# Antibody variants against a BolA-like protein

Target, a BolA-like protein from Gammaproteobacteria: MSPEKIREMIQSVIEDAQVKMTGEDCNFAIEVISASFEGKSPLQRHRMVNDIFKDEFASGALHALSIKTKLPE

Starting antibody Fv, numbered sequentially along each chain: VH: EVQLVQSGAEVKKPGASVKVSCKASGYTFTRYAMHWVRQAPGQGLEWIGGIFTDTGETYYRRKFQGRVTMTADTSTSTVYMELSSLRSEDTAVYYCARLRFSVIDYTDALDYWGQGTLVTVSS VL: DVQVTQSPSSLSASVGDRVTITCRSSQSLVGIHGNNDLSWYLHKPGKAPQLLIYDASTRASGVPDRFSGSGSGTDFTLTISSLQPEDFATYYCLQLLTDPTTFGQGTKVEIK

Here is the predicted structure of the unmutated complex.
């Protein structure tokens, strides 16, 4: 998985998402900023992003992804 | 082998606080959220809340909001739950449970549980 | 909040009996991927709860074939095809789809 692919996959589902990424090949940390998180709990927001990569976790294309979610300022 | 080992039983007076620990082993600690569930005598299971162990972000059932604090220490693979302003109705066995959430298959379940910690609140 | 209601609240049964427990949700538990976000747990006094079934019908590792789950949407069933001595316990369903996460009230299965 590449940073560019991760961003593309998120934006294809959460169209307004701004994605900030840090970390190395094995341990990516992302921050996803979207108005789509309005009115959702932290658990629901985490599911919205994490579930995008379900197949990639299952295949091993993605090992670990640490996710922070925020509303736009 | 996945293990969740909790701290020992506590006896507290009303108005005090209690902090229960849950030490995880046998898996990558930061890949799973940790939830807390309690059972009061003669009652069913009651969900308290959870924590994402990688970010420290918490989510609590509304009735516990303001009285519960969950933290995670990644260096020791330990989650803590602190419940303040204790009342007699907080007497319960408290369980930590791992949320199977961001793993190989898409599943939402509490797949491994700690042994439980009895907290007794009495005058 | 999503309410999850179990039926019956208790039952008496003998070893070898077929036992059926139901769980009804106040709203659909179908998630984004079409899965049913309902799980079943076994709980004995003095022991930790144990996961039996997740995704409504998938047995967890090490769970005997006599346990099966079925249903979709709002109505779910746990079936024990031939009750064994170790199966006398309280059973809970759990929905994890929404916040707060909610358990059913429990179903106590007692020896007749």
């Amino acid at each position: 998985m590449s940073p560019e692919k991760i961003r593309e996959m998120i934006q294809s589902v959460i169209e307004d998402a701004q994605v900030k990424m840090t970390g190395e090949d094995c341990n990516f940390a992302i921050e996803v900023i979207s108005a789509s998180f309005e009115g959702k709990s932290p658990l629901q927001r985490h599911r919205m992003v994490n579930d995008i990569f379900k197949d990639e976790f299952a295949s091993g294309a993605l090992h670990a992804l640490s996710i922070k979610t925020k509303l736009p300022e | 082998e996945v293990q969740l080992v909790q701290s020992g039983a506590e006896v507290k007076k009303p108005g005090a606080s209690v902090k229960v620990s849950c030490k995880a082993s046998g898996y990558t600690f930061t890949r799973y959220a940790m939830h807390w569930v309690r059972q009061a005598p003669g009652q069913g299971l009651e969900w308290i809340g959870g924590i994402f162990t990688d970010t420290g972000e918490t989510y609590y059932r509304r009735k516990f909001q303001g009285r519960v604090t969950m933290t995670a220490d990644t260096s020791t693979s330990t989650v803590y739950m602190e419940l303040s302003s204790l009342r007699s109705e907080d007497t319960a066995v408290y369980y930590c449970a791992r949320l199977r959430f961001s793993v190989i298959d898409y599943t939402d379940a509490l797949d491994y549980w700690g042994q439980g910690t009895l907290v007794t609140v009495s005058s | 909040d999503v309410q999850v209601t179990q039926s019956p609240s208790s039952l008496s049964a003998s070893v070898g009996d077929r036992v059926t427990i139901t769980c009804r949700s106040s709203q659909s538990l179908v998630g984004i991927h079409g899965n049913n976000d309902l799980s079943w747990y076994l709980h004995k006094p003095g022991k930790a709860p144990q996961l039996l079934i997740y995704d409504a019908s998938t047995r967890a590792s090490g769970v005997p074939d006599r346990f099966s789950g079925s249903g979709s949407g709002t109505d779910f069933t746990l079936t024990i095809s031939s009750l064994q001595p170790e199966d006398f316990a309280t059973y809970y369903c759990l929905q994890l789809l929404t916040d707060p996460t909610t358990f059913g009230q429990g179903t106590k299965v007692e020896i007749k």

All structures and binding effects described here came from computation rather than experiment.

## Heavy-chain D105W and light-chain L97E

This pair left predicted binding about the same. Light-chain L97 had formed a backbone hydrogen bond with target R47, and E97 made a salt bridge there instead, while light-chain L96 lost its own bond to that arginine. The gains and losses may have cancelled. Heavy-chain D105 had only grazed target K54, and the tryptophan found no steady partner. The starting design remained the template, the best design so far and the basis for the next variant.

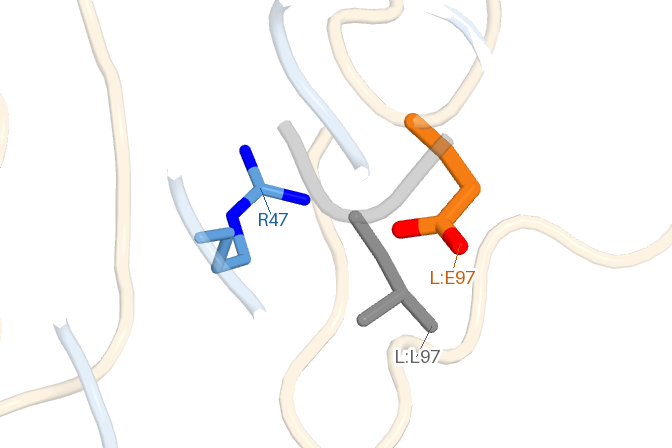
Light-chain L97E beside target R47, with the old side chain gray, the new one orange and the target blue. Each close-up shows one of several predicted models, with close polar atoms joined by dashes; a bond that most other predictions lack is treated as absent in the text.

## Heavy-chain Y106Q with light-chain T98V and D99I

These mutations were predicted to impair binding. In the template, heavy-chain Y106 lay against target D51 and K54, light-chain D99 hydrogen-bonded to target S41, and light-chain T98 brushed target R47. The variant could not be placed reliably, so its contacts were unknown. Losing the aromatic ring or the hydrogen bond could have contributed.

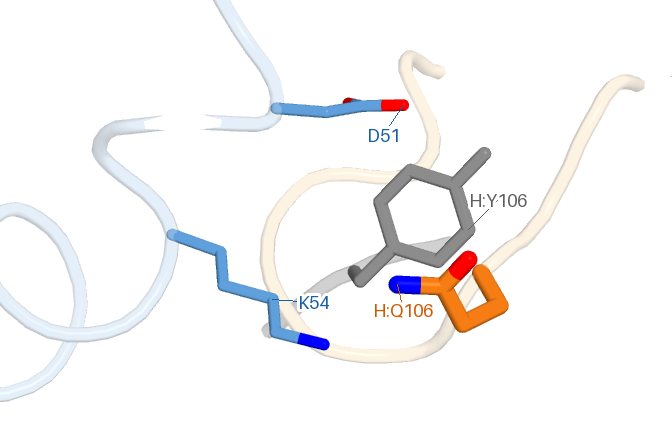
Heavy-chain Y106Q with target D51 and K54.

## Heavy-chain Y59N

The modelled interaction got much weaker with Y59N. This CDR-H2 tyrosine had rested on target P42 and L43, a nonpolar patch on a helix. Asparagine is shorter and more polar, so it probably could not cover that surface, and no dependable binding pose emerged.

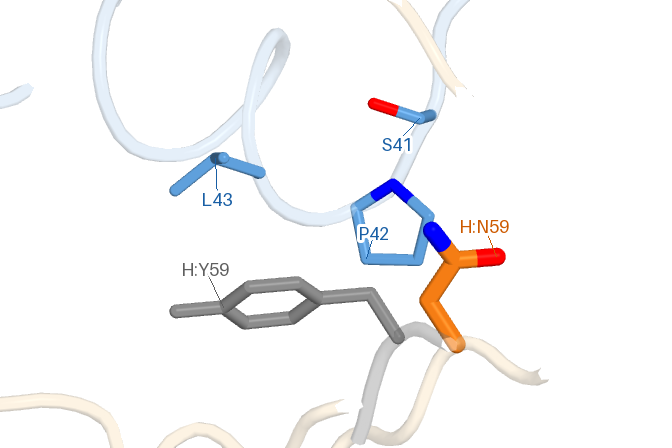
Heavy-chain Y59N with target S41, P42 and L43.

## Heavy-chain A33I

The predicted effect of A33I was positive. The CDR-H1 alanine had made no lasting contact, and isoleucine only just reached target L43. Elsewhere, however, heavy-chain L99 and F101 both settled against L43. Target R47 gained a backbone hydrogen bond with heavy-chain S102 and lost those with light-chain L96 and L97.

The larger side chain seemed to help CDR-H3 form a hydrophobic cluster around L43, which would explain a benefit with so little direct contact. A33I was carried forward into the template.

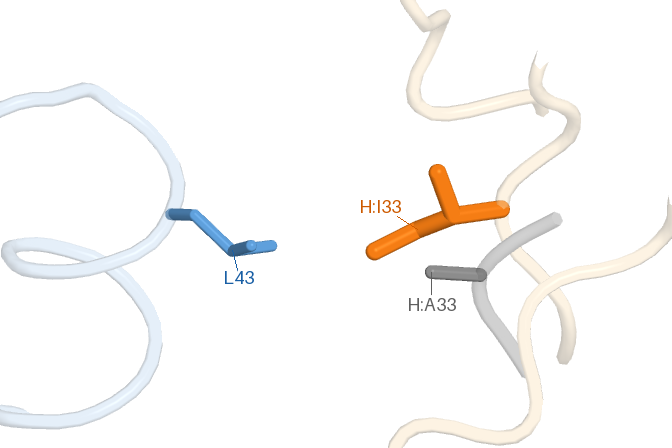
Heavy-chain A33I with target L43.

## Heavy-chain V103N and D108W

Together, these CDR-H3 mutations weakened the modelled interaction. V103 had contacted target N50 and F57, whereas asparagine kept only F57. Tryptophan at 108 gave up a salt bridge with target R47 and leaned against L43 and R47.

The pose shifted, and heavy-chain L99 and F101 came away from target L43. The bulky ring may have crowded that cluster, although its effect was not separated from that of V103N.

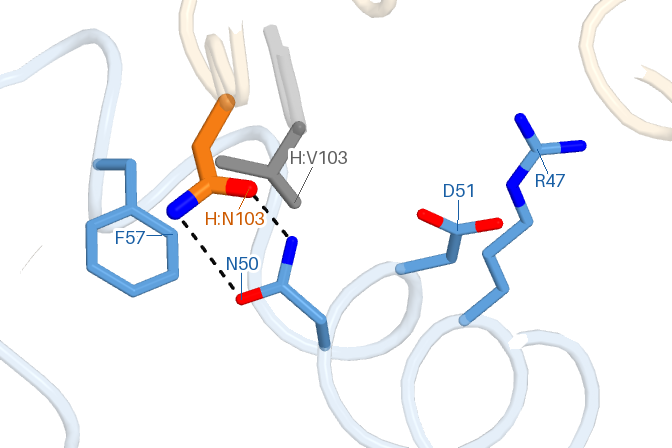
Heavy-chain V103N with target R47, N50, D51 and F57.

## Heavy-chain D54K, T55S and S102F

This combination was predicted to impair binding severely. D54 had hydrogen-bonded to S66 on a target strand, while lysine merely skimmed target A64, L65 and S66. Phenylalanine at 102 lost the backbone hydrogen bond to target R47, and light-chain H33 lost its bond to target D51.

Serine at 55 kept the contact with target K68 and added a hydrogen bond to the backbone of target I67. That gain was apparently too small to offset the losses.

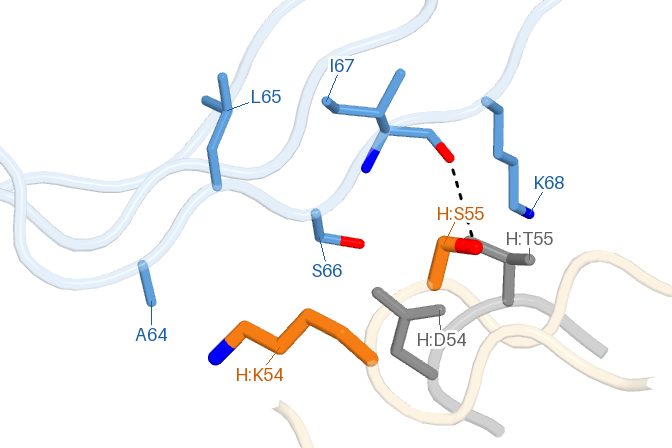
Heavy-chain T55S and D54K with target A64 through K68.

## Heavy-chain F52Q

F52Q had a strongly negative predicted effect. The CDR-H2 phenylalanine had nestled against target P42, L43 and H46, and with glutamine the antibody's placement became uncertain. A flexible polar amide was probably a poor substitute for a broad, flat ring on this largely nonpolar surface.

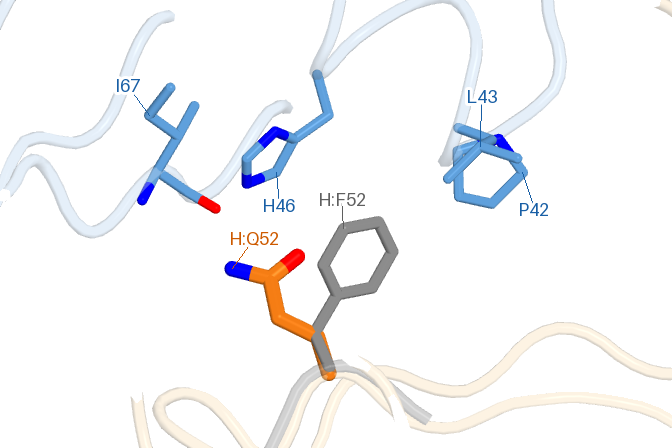
Heavy-chain F52Q laid onto the template's pose, with target P42, L43, H46 and I67.

## Heavy-chain D54S, I104Y and Y106R

The modelled interaction got weaker in this variant. Y106 had lain along target R47, D51 and K54 and hydrogen-bonded to D51. Arginine instead put a positive charge near K54, where repulsion was likely.

Serine at 54 lost the hydrogen bond to target S66, and tyrosine at 104 touched target A58 but no longer F57. Each mutation gave something up, so the decline could not be assigned to any one.

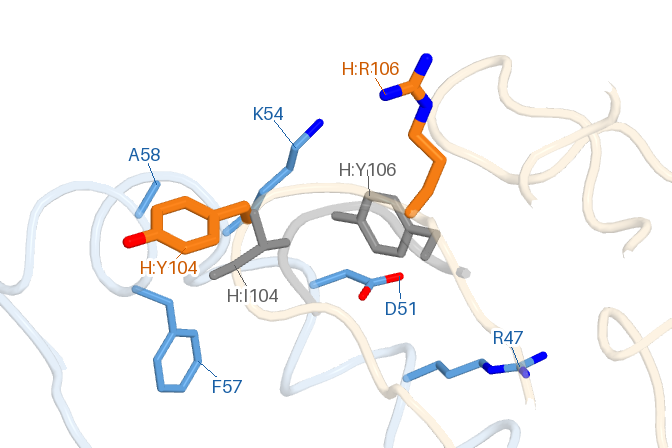
Heavy-chain Y106R and I104Y with target R47, D51, K54, F57 and A58.

## Heavy-chain F52L and T55S

Predicted binding was greatly impaired by this pair. F52 had covered target P42, L43 and H46, and T55 had met target K68, but the variant gave no trustworthy pose for comparison. Since leucine is also nonpolar, the result suggested that position 52 needed the ring's size or shape as well. A contribution from T55S could not be excluded.

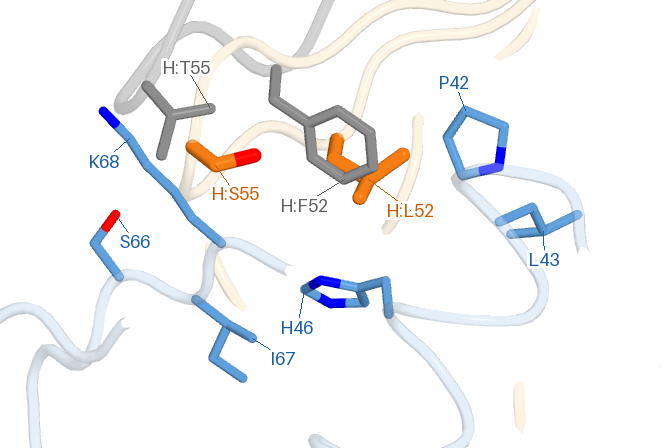
Heavy-chain F52L and T55S with target P42, L43, H46 and S66 through K68.

## Heavy-chain E57S, F101I and D108M

These mutations were predicted to improve binding. Methionine at 108 exchanged the salt bridge with target R47 for close contact with L43 and R47. Isoleucine at 101 kept only target R47 from phenylalanine's contacts with L43, H46 and R47, and position 57 stayed peripheral.

New backbone hydrogen bonds linked heavy-chain I104 to target K54, heavy-chain Y106 to target R47, and light-chain L97 to target Q44. Some contacts disappeared, including the bond from heavy-chain S102 to R47.

Arginine has a hydrocarbon stem beneath its charged tip, so it can accept nonpolar neighbors. Flexible methionine may have fitted there more easily than tryptophan had, though neither was tested alone. All three mutations entered the template.

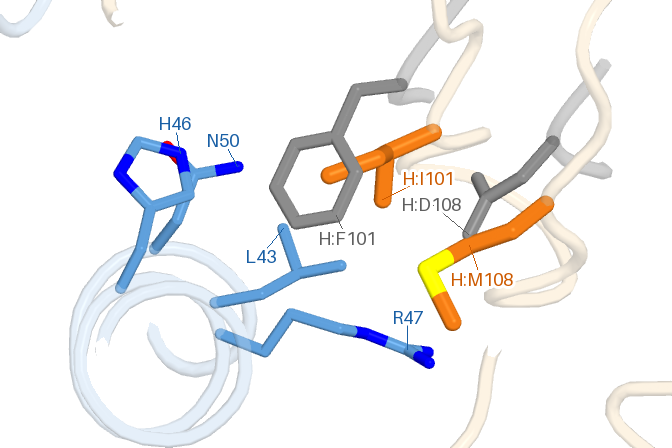
Heavy-chain F101I and D108M with target L43, H46, R47 and N50.

## Light-chain L97F and D99P

The predicted effect of these CDR-L3 mutations was sharply negative. L97 had made a backbone hydrogen bond with target Q44, and D99 had sat against target S41. The variant had no reliable pose. Proline restricts the backbone and phenylalanine adds bulk, so either might have distorted the loop.

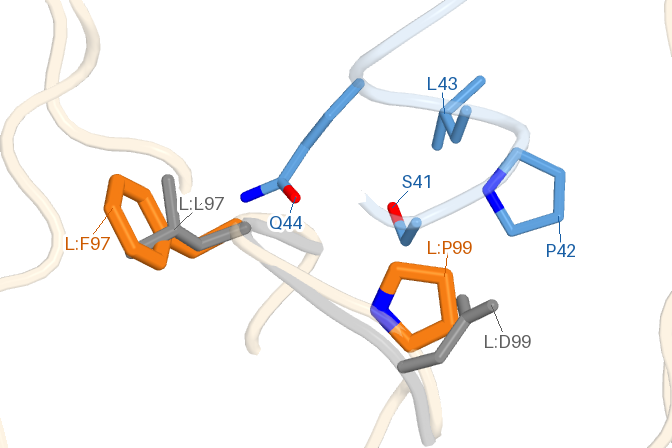
Light-chain D99P and L97F laid onto the template's pose, with target S41 through Q44.

## Light-chain D99T

D99T alone made the modelled interaction far weaker. The antibody adopted a different pose, in which threonine met target P3 rather than S41. The aspartate may have helped set the binding orientation, although its modest contact with S41 did not explain so large an effect.

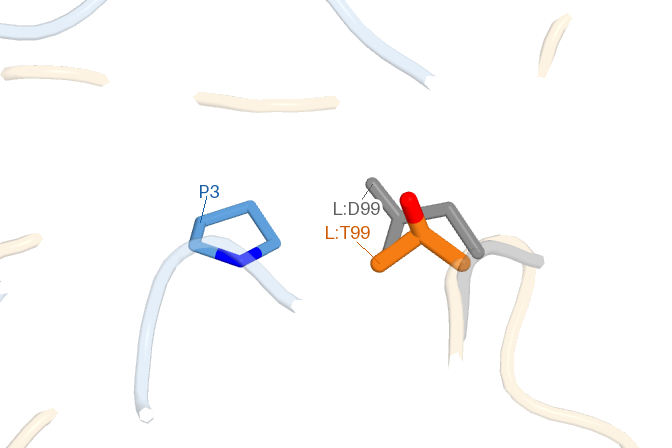
Light-chain D99T with target P3, the template antibody laid onto the new pose.

## Heavy-chain R31L and D54H with light-chain T98H

A large loss of predicted binding followed these mutations. Heavy-chain R31 had hydrogen-bonded to target H63, including its backbone. The leucine side chain could not make such bonds and only brushed target A64.

Heavy-chain H54 preserved the bond to target S66, although neighboring T55 lost contact with target K68. Light-chain position 98 remained marginal, near target Q44. Removing the arginine was thus a plausible cause, but was not isolated.

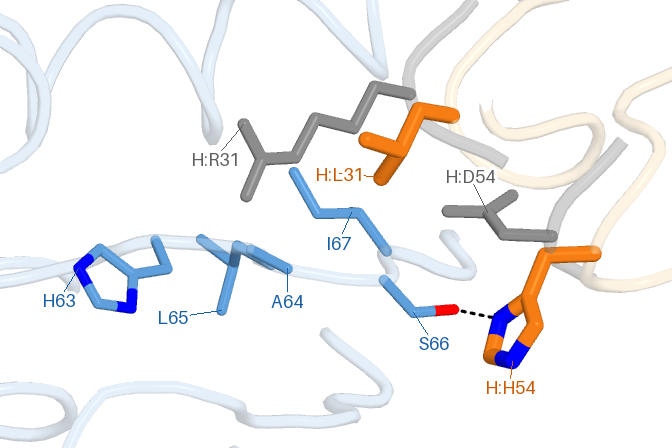
Heavy-chain D54H and R31L with target H63 through I67.

## Heavy-chain I101L and M108I

With this pair, the modelled interaction got stronger. The partners stayed the same: position 101 rested against target R47, and position 108 against target L43 and R47. The contacts therefore did not explain the gain, though differently branched side chains may have fitted the surface more snugly. Both mutations were carried forward.

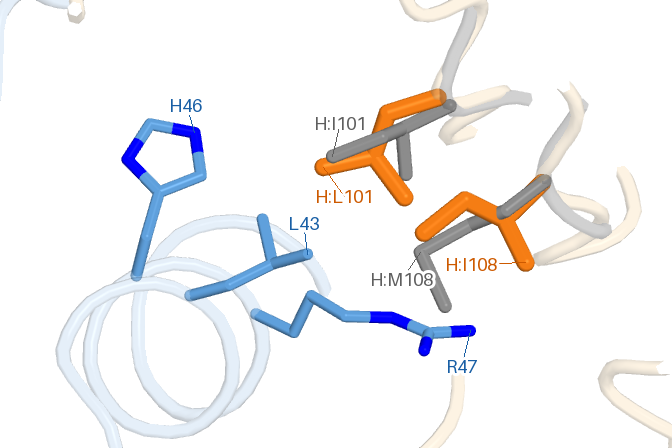
Heavy-chain M108I and I101L with target L43, H46 and R47.

## Heavy-chain F52V

F52V was predicted to impair binding greatly. The template's ring lay against target P42 and H46, and the valine variant could not be positioned with confidence. Valine was probably too small to span that patch. As with glutamine and leucine, the outcome was consistent with a need for the aromatic ring.

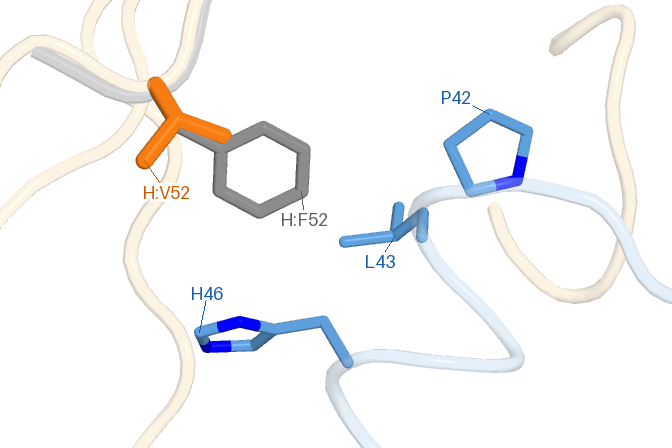
Heavy-chain F52V laid onto the template's pose, with target P42, L43 and H46.

## The final design

The best design overall: VH: EVQLVQSGAEVKKPGASVKVSCKASGYTFTRYIMHWVRQAPGQGLEWIGGIFTDTGSTYYRRKFQGRVTMTADTSTSTVYMELSSLRSEDTAVYYCARLRLSVIDYTIALDYWGQGTLVTVSS VL: DVQVTQSPSSLSASVGDRVTITCRSSQSLVGIHGNNDLSWYLHKPGKAPQLLIYDASTRASGVPDRFSGSGSGTDFTLTISSLQPEDFATYYCLQLLTDPTTFGQGTKVEIK

It carried heavy-chain A33I, E57S, F101L and D108I, with the light chain unchanged. Its predicted binding was far stronger than that of the starting design, and its interface was modelled with confidence.

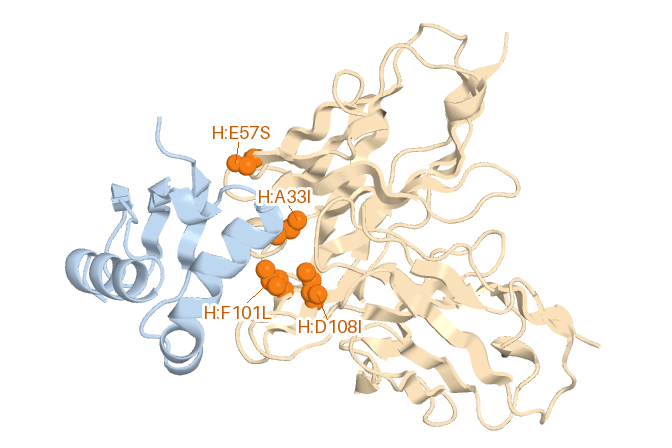
The final complex, with the target pale blue, the antibody pale orange and side chains that differ from the start as orange spheres.

## What the predictions favored

Around target P42 and H46, the predictions favored aromatic side chains at heavy-chain 52 and 59. Single mutations to nonaromatic residues were very costly at both. Around target L43 and R47, they favored medium-sized aliphatic residues: heavy-chain I33, L101 and I108, alongside the existing L99. Only I33 was tested alone. Target R47 still had a charged partner in the final model, through a salt bridge with light-chain D37.

Further along the target's helical surface, the preferred design placed nonpolar heavy-chain V103 and I104 against F57 and A58, and aromatic Y106 against D51 and K54. Among polar residues, the predictions clearly favored keeping light-chain D99 by target S41. Combined mutations gave less direct support for keeping heavy-chain R31 and D54 as hydrogen-bond partners for target H63 and S66.

The clearest changes to avoid were removing either CDR-H2 ring and replacing light-chain D99. More tentatively, the predictions disfavored a very bulky residue at heavy-chain 108 and positive charge at heavy-chain 54 or 106.